Engineer: The target is an RNA 2-O ribose methyltransferase substrate binding domain-containing protein from Chloroflexota.

Target sequence: MITSDNNPKIQLVRSLINQSKARKHSSLFVVEGLRLVEEAVTSEWNIQCIFYSSNLSERGIKLIEHCKQKNIQVEEITLPLLEKLTETKTPQGILGVIHLRELKIPEFLDFVLICDAIRDPGNLGTMIRTAAAAGVQAVLLAPGTTDAFAPKVIRSGMGAHFNIPILQMGWNEIIQICHSRTFPLKIIGTMANAEENCWQINLRQPSAIIVGGEADGMSKDAIQITDKFVSIPMPGKSESLNAAIAASILLFEAVRQRSK

Starting nanobody, numbered sequentially like the target: EVQLVESGGGLVQPGGSLRLSCAASGRTSSIVATGWFRQAPGKGRELVASIYMEKNIDYYPDSVEGRFTISRDNAKRMVYLQMNSLRAEDTAVYYCAAVGPDSPNGEFDYWGQGTQVTVSS

In silico complex, binder last:
């Protein structure tokens, strides 16, 4: 049982939780809570270690026993240490350290989400979750977007990170991925005053949908590479939507058009 | 293992319409996507429409969008190209092509012999 803040394993977990550079350097990230650890264990992703404390539920203890049978490393730590590591007010008593894995972009790419300067971790996690549910084949993180493997983004993603390629890249790489394919993707951006609304545009075609940031909408670079602009009709009195909600509407309109 | 045969080409006046057909035979269940290419004299082949055989995804370049429509009838093993509002620059040999599941980089591996479309001004 680990009892000291100075233990190298605890220092590693703390650095992975707090620092994007630590995650990139080690190619590791942290998931918190029983549901996400269960998702990791049942996936093809490699687990470096699972940490648990005395407050772990009966279901959690069964998971730890299962992990031991599969020769997954597990470490008991004190509840105070686990509480210091997590931002969660009532932690469930379990953390997982997972190896980053490069999920491949499919050969036949027709459905992509581009996150343009999305800074809020909750919005990004929700966008990734929604993209996975909609059958998006890759999420591209354009400049200004927060680290998708930060703990709050992963919590908001609810396990979607394990199932969908998520790639950080610059605008030149985004153009190349979209346009150099056998079936080029139409890059579709959002603007409040666009002539076409999202019900009118053809989303049955291979499409990459840009959703812009909370403060400024689409960046200059995003606007420059956009092939077509659409609006989301808002007949009520509000002038804008939350970025994750805008993404959800656009992605599921594409799902609706593709369903028949 | 897959054979593609085009038909329906011919001579048409500007503003007219023409419908091309592509009959597939052999192991057609292995086809992921079917496309129509055209090649004008001295130019490379240009994709003008494509459709996935098991998804409702189609593609058109800007030069033909709104004028050309691709469709499929999987029961008859047919893919069609409806060409409307034809222009002189649409004059070319039109090829049906197909992508198999093992195609490197999603390339078109199977090709028909082509059918001539001539739009006279």
């Amino acid at each position: 049982m680990i009892t000291s803040d100075n233990n190298p394993k605890i220092q590693l977990v703390r650095s992975l939780i707090n620092q994007s550079k630590a995650r990139k350097h080690s190619s590791l990230f942290v998931v918190e809570g029983l549901r996400l650890v269960e998702e990791a264990v049942t996936s093809e992703w490699n687990i470096q270690c699972i940490f648990y404390s005395s407050n772990l539920s009966e279901r959690g203890i069964k998971l730890i026993e299962h992990c031991k049978q599969k020769n997954i490393q597990v470490e008991e730590i004190t509840l105070p240490l686990l509480e210091k590591l997590t931002e969660t007010k009532t932690p469930q008593g379990i953390l997982g350290v997972i190896h980053l894995r490069e999920l491949k972009i499919p050969e036949f790419l027709d459905f992509v989400l581009i996150c343009d300067a999305i800074r809020d971790p909750g919005n990004l996690g929700t966008m990734i979750r929604t993209a996975a549910a909609a059958g998006v084949q890759a999420v591209l993180l354009a400049p200004g977007t927060t680290d998708a493997f930060a703990p709050k983004v992963i919590r908001s993603g609810m396990g979607a990170h394990f199932n969908i390629p998520i790639l950080q890249m610059g605008w030149n790489e985004i153009i190349q991925i979209c346009h150099s394919r056998t079936f080029p993707l139409k890059i579709i951006g959002t603007m409040a005053n666009a002539e076409e609304n999202c019900w009118q545009i053809n989303l049955r075609q291979p499409s990459a949908i840009i959703v812009g940031g909370e403060a400024d909408g689409m960046s200059k670079d995003a606007i420059q590479i956009t092939d077509k602009f659409v609006s989301i009709p808002m007949p009520g009195k509000s002038e804008s939507l939350n970025a994750a909600i805008a993404a959800s509407i656009l992605l599921f309109e594409a799902v609706r058009q593709r369903s028949k | 293992e897959v054979q593609l045969v085009e038909s329906g080409g011919g001579l048409v006046q500007p503003g007219g319409s023409l419908r091309l057909s592509c009959a597939a035979s052999g192991r057609t269940s292995s086809i992921v996507a079917t496309g129509w290419f055209r090649q004008a004299p001295g130019k490379g082949r240009e994709l003008v429409a494509s459709i996935y055989m098991e998804k409702n995804i189609d593609y058109y370049p800007d030069s033909v969008e709104g004028r050309f429509t691709i469709s499929r009838d999987n029961a008859k093993r047919m893919v069609y190209l409806q060409m409307n509002s034809l222009r002189a620059e649409d004059t070319a040999v039109y090829y049906c092509a197909a992508v198999g599941p093992d195609s490197p980089n999603g390339e078109f591996d199977y090709w028909g012999q082509g059918t001539q479309v001539t739009v006279s001004s």

Analyst: All structures and outcomes here are model predictions, untested by experiment.

Engineer: Is the nanobody's Lys55Asn mutant predicted to lose affinity?

Analyst: Yes, a large loss is predicted. Lys55 in CDR2 forms a salt bridge with target Asp110, and the mutant has no reliable pose. Short, neutral asparagine probably cannot replace that charge pair.

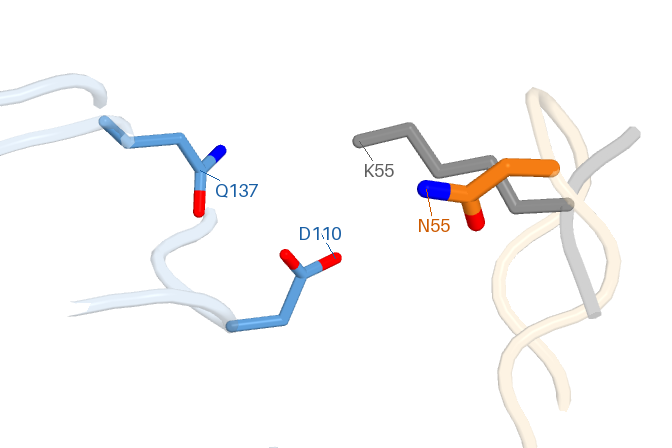
Lys55Asn near target Asp110 and Gln137, with the old side chain gray, the new orange and the target blue. The close-ups each come from a single predicted structure, whose polar contacts are dashed; the description keeps to bonds found in a majority of the models.

Engineer: Is Ser50Glu/Tyr52Ser/Lys55Arg/Gly106His a predicted upgrade over the template, our best design so far?

Analyst: No, a steep predicted downgrade, with no dependable pose. Ser50 and Tyr52 both rest against target Phe183, so adding a charge and removing a ring there may hurt, though no mutation is isolated.

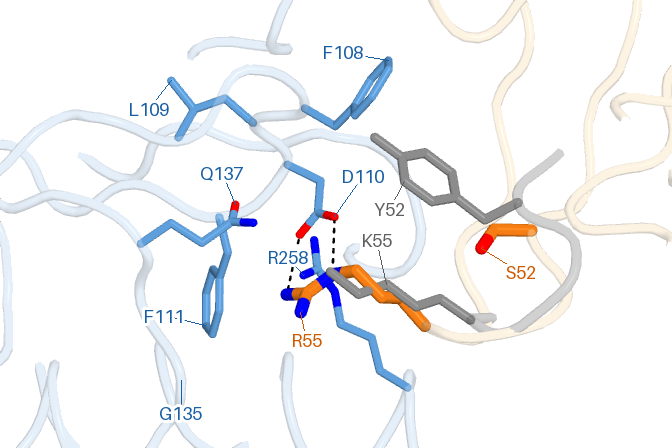
Lys55Arg and Tyr52Ser near target Phe108, Asp110 and Arg258.

Engineer: Say whether Ala33Arg/Gly106Arg raises predicted binding.

Analyst: It doesn't; it lowers it sharply, leaving the pose uncertain. Ala33 in CDR1 touches target Phe183, while Gly106 in CDR3 makes backbone hydrogen bonds to target Glu107 and Thr182. Arginine may be too bulky at either site.

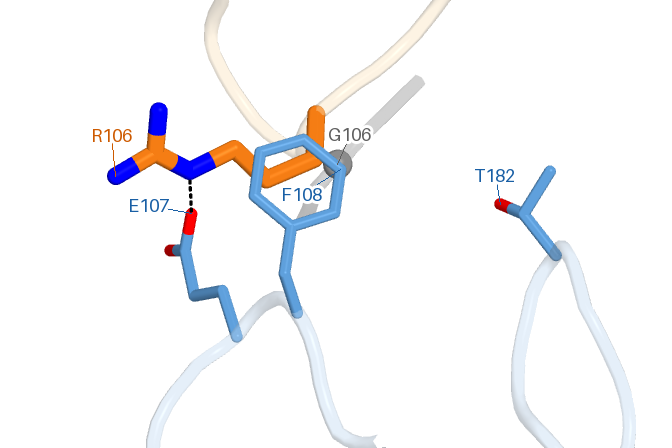
Gly106Arg beside target Glu107, Phe108 and Thr182.

Engineer: Where does Tyr52Trp land relative to the template?

Analyst: Above it in predicted binding, so it becomes the template. Tryptophan keeps tyrosine's contacts with target Phe108 and Phe183, adds Pro206 and hydrogen-bonds to Asp110. The larger ring probably fills this site better, although binder Ala33 leaves Phe183 and Gly106 loses its bond to target Glu107.

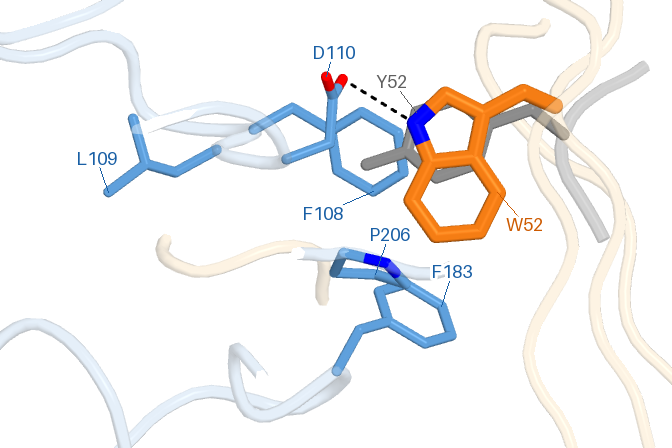
Tyr52Trp among target Phe108, Asp110, Phe183 and Pro206.

Engineer: Is Asp102Tyr/Gly106Ala expected to increase affinity?

Analyst: Yes, an increase is expected, and both carry forward. Where glycine only grazed the target, Ala106 nestles against its Phe108 and Phe183. That methyl group is a plausible cause, but position 102 changes too, despite making no lasting contact before or after.

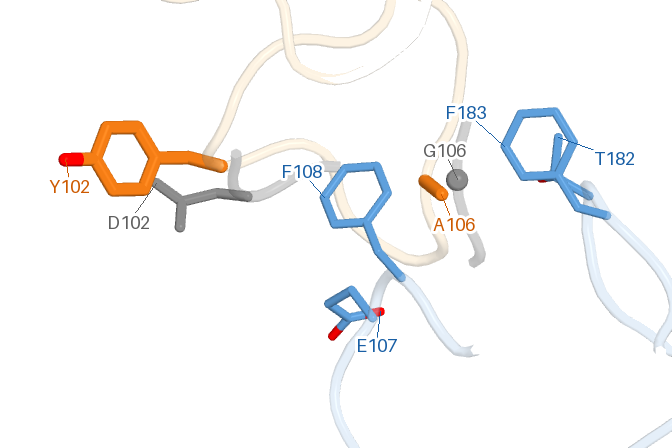
Gly106Ala and Asp102Tyr, with target Glu107, Phe108, Thr182 and Phe183.

Engineer: Does Asp58Glu lose affinity in the model?

Analyst: No, predicted affinity is about preserved, and the template stays. Either acid forms a salt bridge and a backbone-to-backbone hydrogen bond with target Arg204, so length seems to matter little.

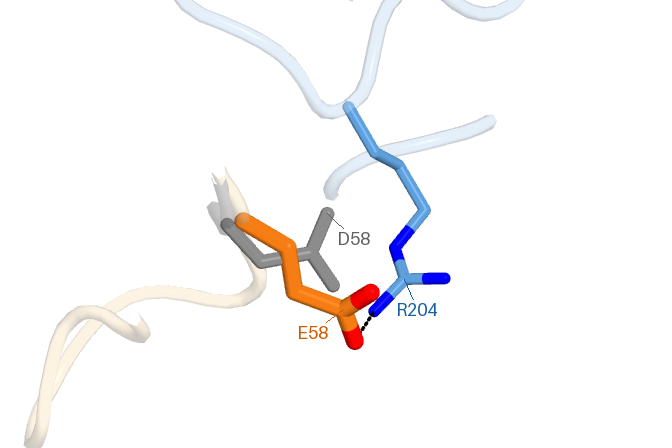
Asp58Glu beside target Arg204.

Engineer: Is Ile57Asp an upgrade for predicted binding?

Analyst: No, it's a major predicted downgrade, without a trustworthy pose. Ile57 lies against target Asp110, Gln205, Pro206 and Arg258. Aspartate probably sacrifices nonpolar packing and brings a like charge near Asp110.

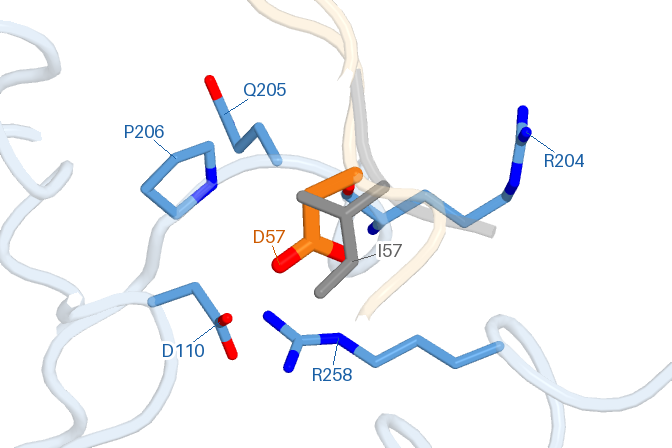
Ile57Asp overlaid on the template's pose, near target Asp110, Pro206 and Arg258.

Engineer: Say whether Asn56Met/Val99Leu/Gly100Pro/Ala106Ile raises modelled binding.

Analyst: It doesn't; it lowers it. Met56 lacks asparagine's hydrogen bond to the backbone of target Arg258. Leu99 still touches target Phe108, which Pro100 no longer grazes. Ile106 reaches more of the target, but binder Asn105 loses its backbone bonds to target Glu107 and Thr182. Those lost bonds may outweigh the added packing.

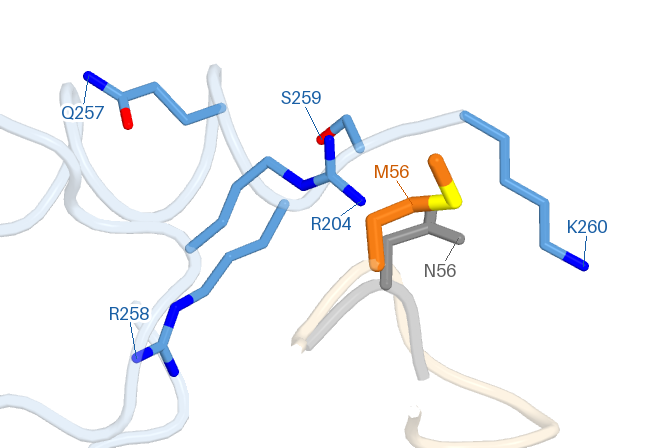
Asn56Met near target Arg204, Arg258 and Lys260.

Engineer: Where does Gly100Arg/Ala106Ile/Glu107His/Phe108Leu land against the template?

Analyst: Far below it in predicted binding. The binder's own Phe108 sits on target Thr182 and Phe183, and leucine holds neither. Ile106 leaves both target phenylalanines, His107 makes no stable contact and Arg100 only brushes the surface. CDR3 seems to lose its grip, though the cause could be shared.

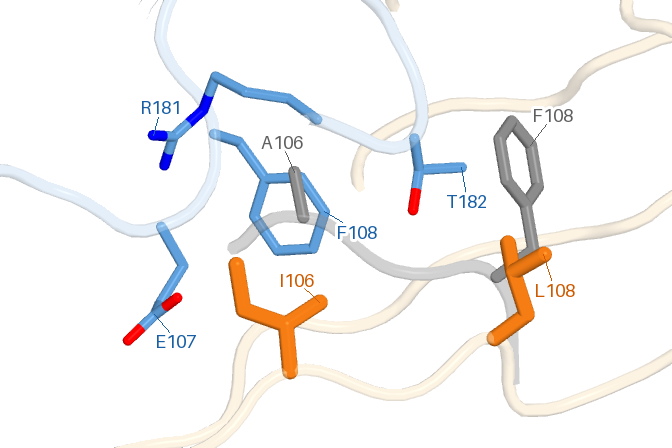
Ala106Ile and Phe108Leu near target Glu107, Phe108 and Thr182, with the old binder overlaid on the new pose.

Engineer: Is Glu54Asn/Ile57Val/Asp58Glu/Pro101Arg expected to increase affinity?

Analyst: Yes, an increase is expected, making this the template. Val57 keeps isoleucine's partners and Glu58 keeps the bonds to target Arg204. Positions 54 and 101 have no persistent contact either way, and binder Ala106 slips off target Phe183. The contacts don't explain the gain.

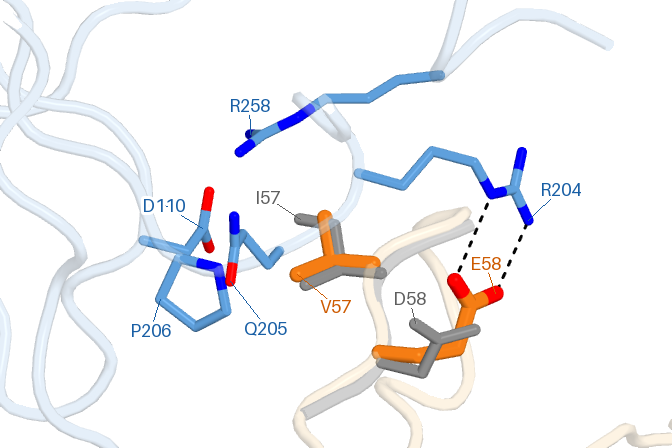
Ile57Val and Asp58Glu near target Asp110, Arg204, Pro206 and Arg258.

Engineer: Is Ala33Ile/Trp52Tyr/Glu58Asp/Phe108Tyr predicted to lose affinity?

Analyst: Yes, a heavy loss is predicted. Ile33 adds contact with target Phe183, and Asp58 and Tyr108 keep their predecessors' partners. Tyr52 bonds to target Asp110 but misses Pro206, while binder Tyr59 leaves Phe183 and Asn105 loses its bond to Thr182. The smaller ring at 52 may contribute, consistent with tryptophan's earlier gain.

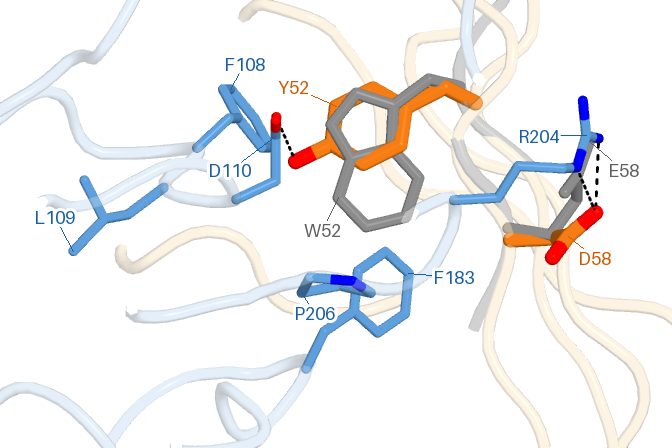
Trp52Tyr and Glu58Asp near target Asp110, Phe183, Arg204 and Pro206.

Engineer: Is Asn56Met/Phe108Leu a predicted upgrade?

Analyst: No, it's a large predicted downgrade. Met56 spreads onto target Arg204 and Lys260 but gives up the hydrogen bond to Arg258. Leu108 only skims target Phe183, and binder Tyr59 and Asn105 again lose their Phe183 and Thr182 contacts. Either mutation could be responsible.

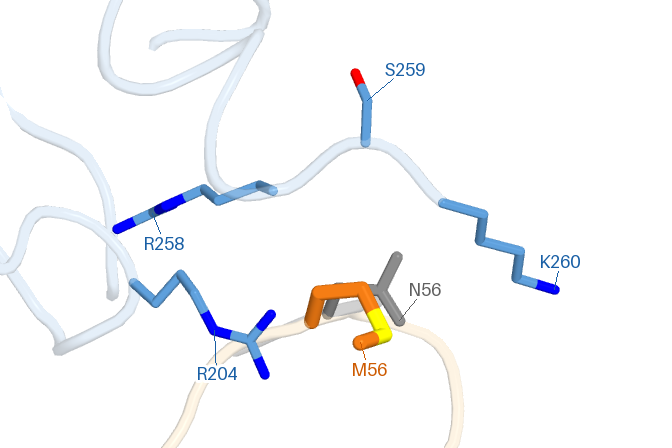
Asn56Met beside target Arg204, Arg258, Ser259 and Lys260.

Engineer: Say whether Val32Ser/Ser50Val/Asn56Ile/Phe108Ile raises computed binding.

Analyst: It doesn't; it lowers it. Ser32 and Val50 stay on target Phe108 and Phe183, respectively. Ile56 trades the Arg258 hydrogen bond for wider packing, and Ile108 falls away from the target. Nonpolar bulk apparently makes a poor substitute for the amide at 56, the ring at 108, or both.

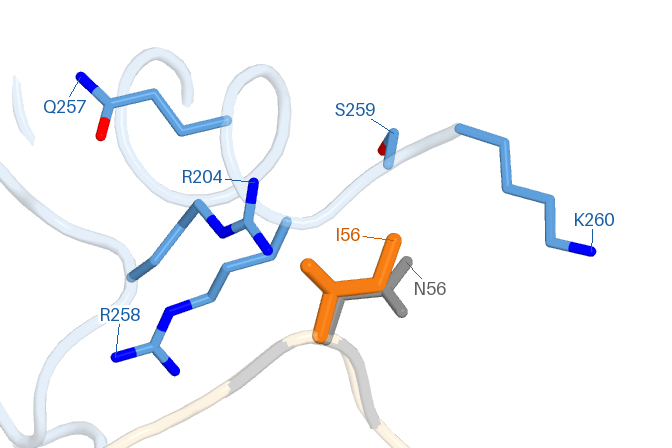
Asn56Ile near target Arg204, Arg258, Ser259 and Lys260.

Engineer: Where does Ser50Arg/Glu58Asp/Asn105Leu/Ala106Leu land relative to the template?

Analyst: Far below it in predicted binding, with no credible pose. Arg50 may crowd target Phe183, and the leucines may disturb CDR3's backbone bonds to target Glu107 and Thr182. Asp58 is a less likely cause, since the two acids performed alike earlier.

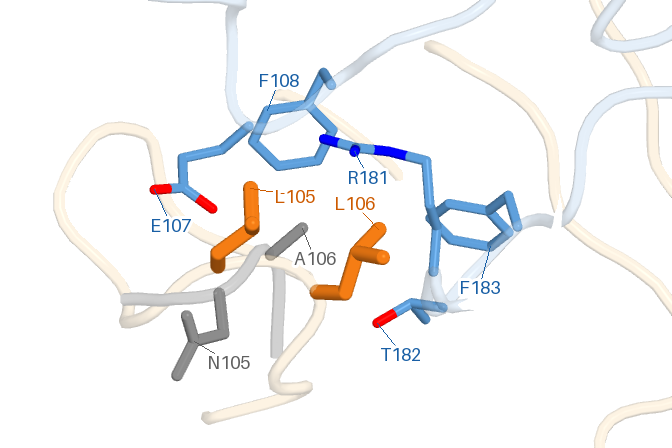
Asn105Leu and Ala106Leu overlaid on the template's pose, near target Glu107, Thr182 and Phe183.

Engineer: Which design is best overall?

Analyst: The one carrying Tyr52Trp/Glu54Asn/Ile57Val/Asp58Glu/Pro101Arg/Asp102Tyr/Gly106Ala. It is predicted to bind far better than the start, with a confidently modelled interface.

Final sequence: EVQLVESGGGLVQPGGSLRLSCAASGRTSSIVATGWFRQAPGKGRELVASIWMNKNVEYYPDSVEGRFTISRDNAKRMVYLQMNSLRAEDTAVYYCAAVGRYSPNAEFDYWGQGTQVTVSS

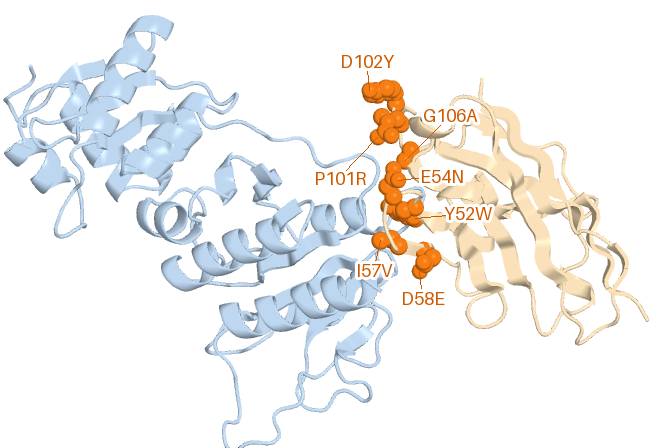
The final complex, with the target pale blue, the binder pale orange and side chains that differ from the start as orange spheres.

Engineer: What does this target want from a binder?

Analyst: The predictions favor covering its Phe108 and Phe183 while pairing with nearby charges. In CDR2, that means tryptophan at 52, lysine at 55 for target Asp110, a branched nonpolar residue at 57 against Pro206, and either acid at 58 for Arg204. Binder Tyr59 adds packing on Phe183, and framework Asp62 pairs with target Lys186.

On evidence from combined mutations, they also favor asparagine at binder position 56, phenylalanine at 108, small residues at 33, 50 and 106, and intact backbone bonds from Asn105. They argue against removing the charge at 55, placing an acid at 57, crowding the target's phenylalanines with long charged side chains, or trading hydrogen bonds for bulk.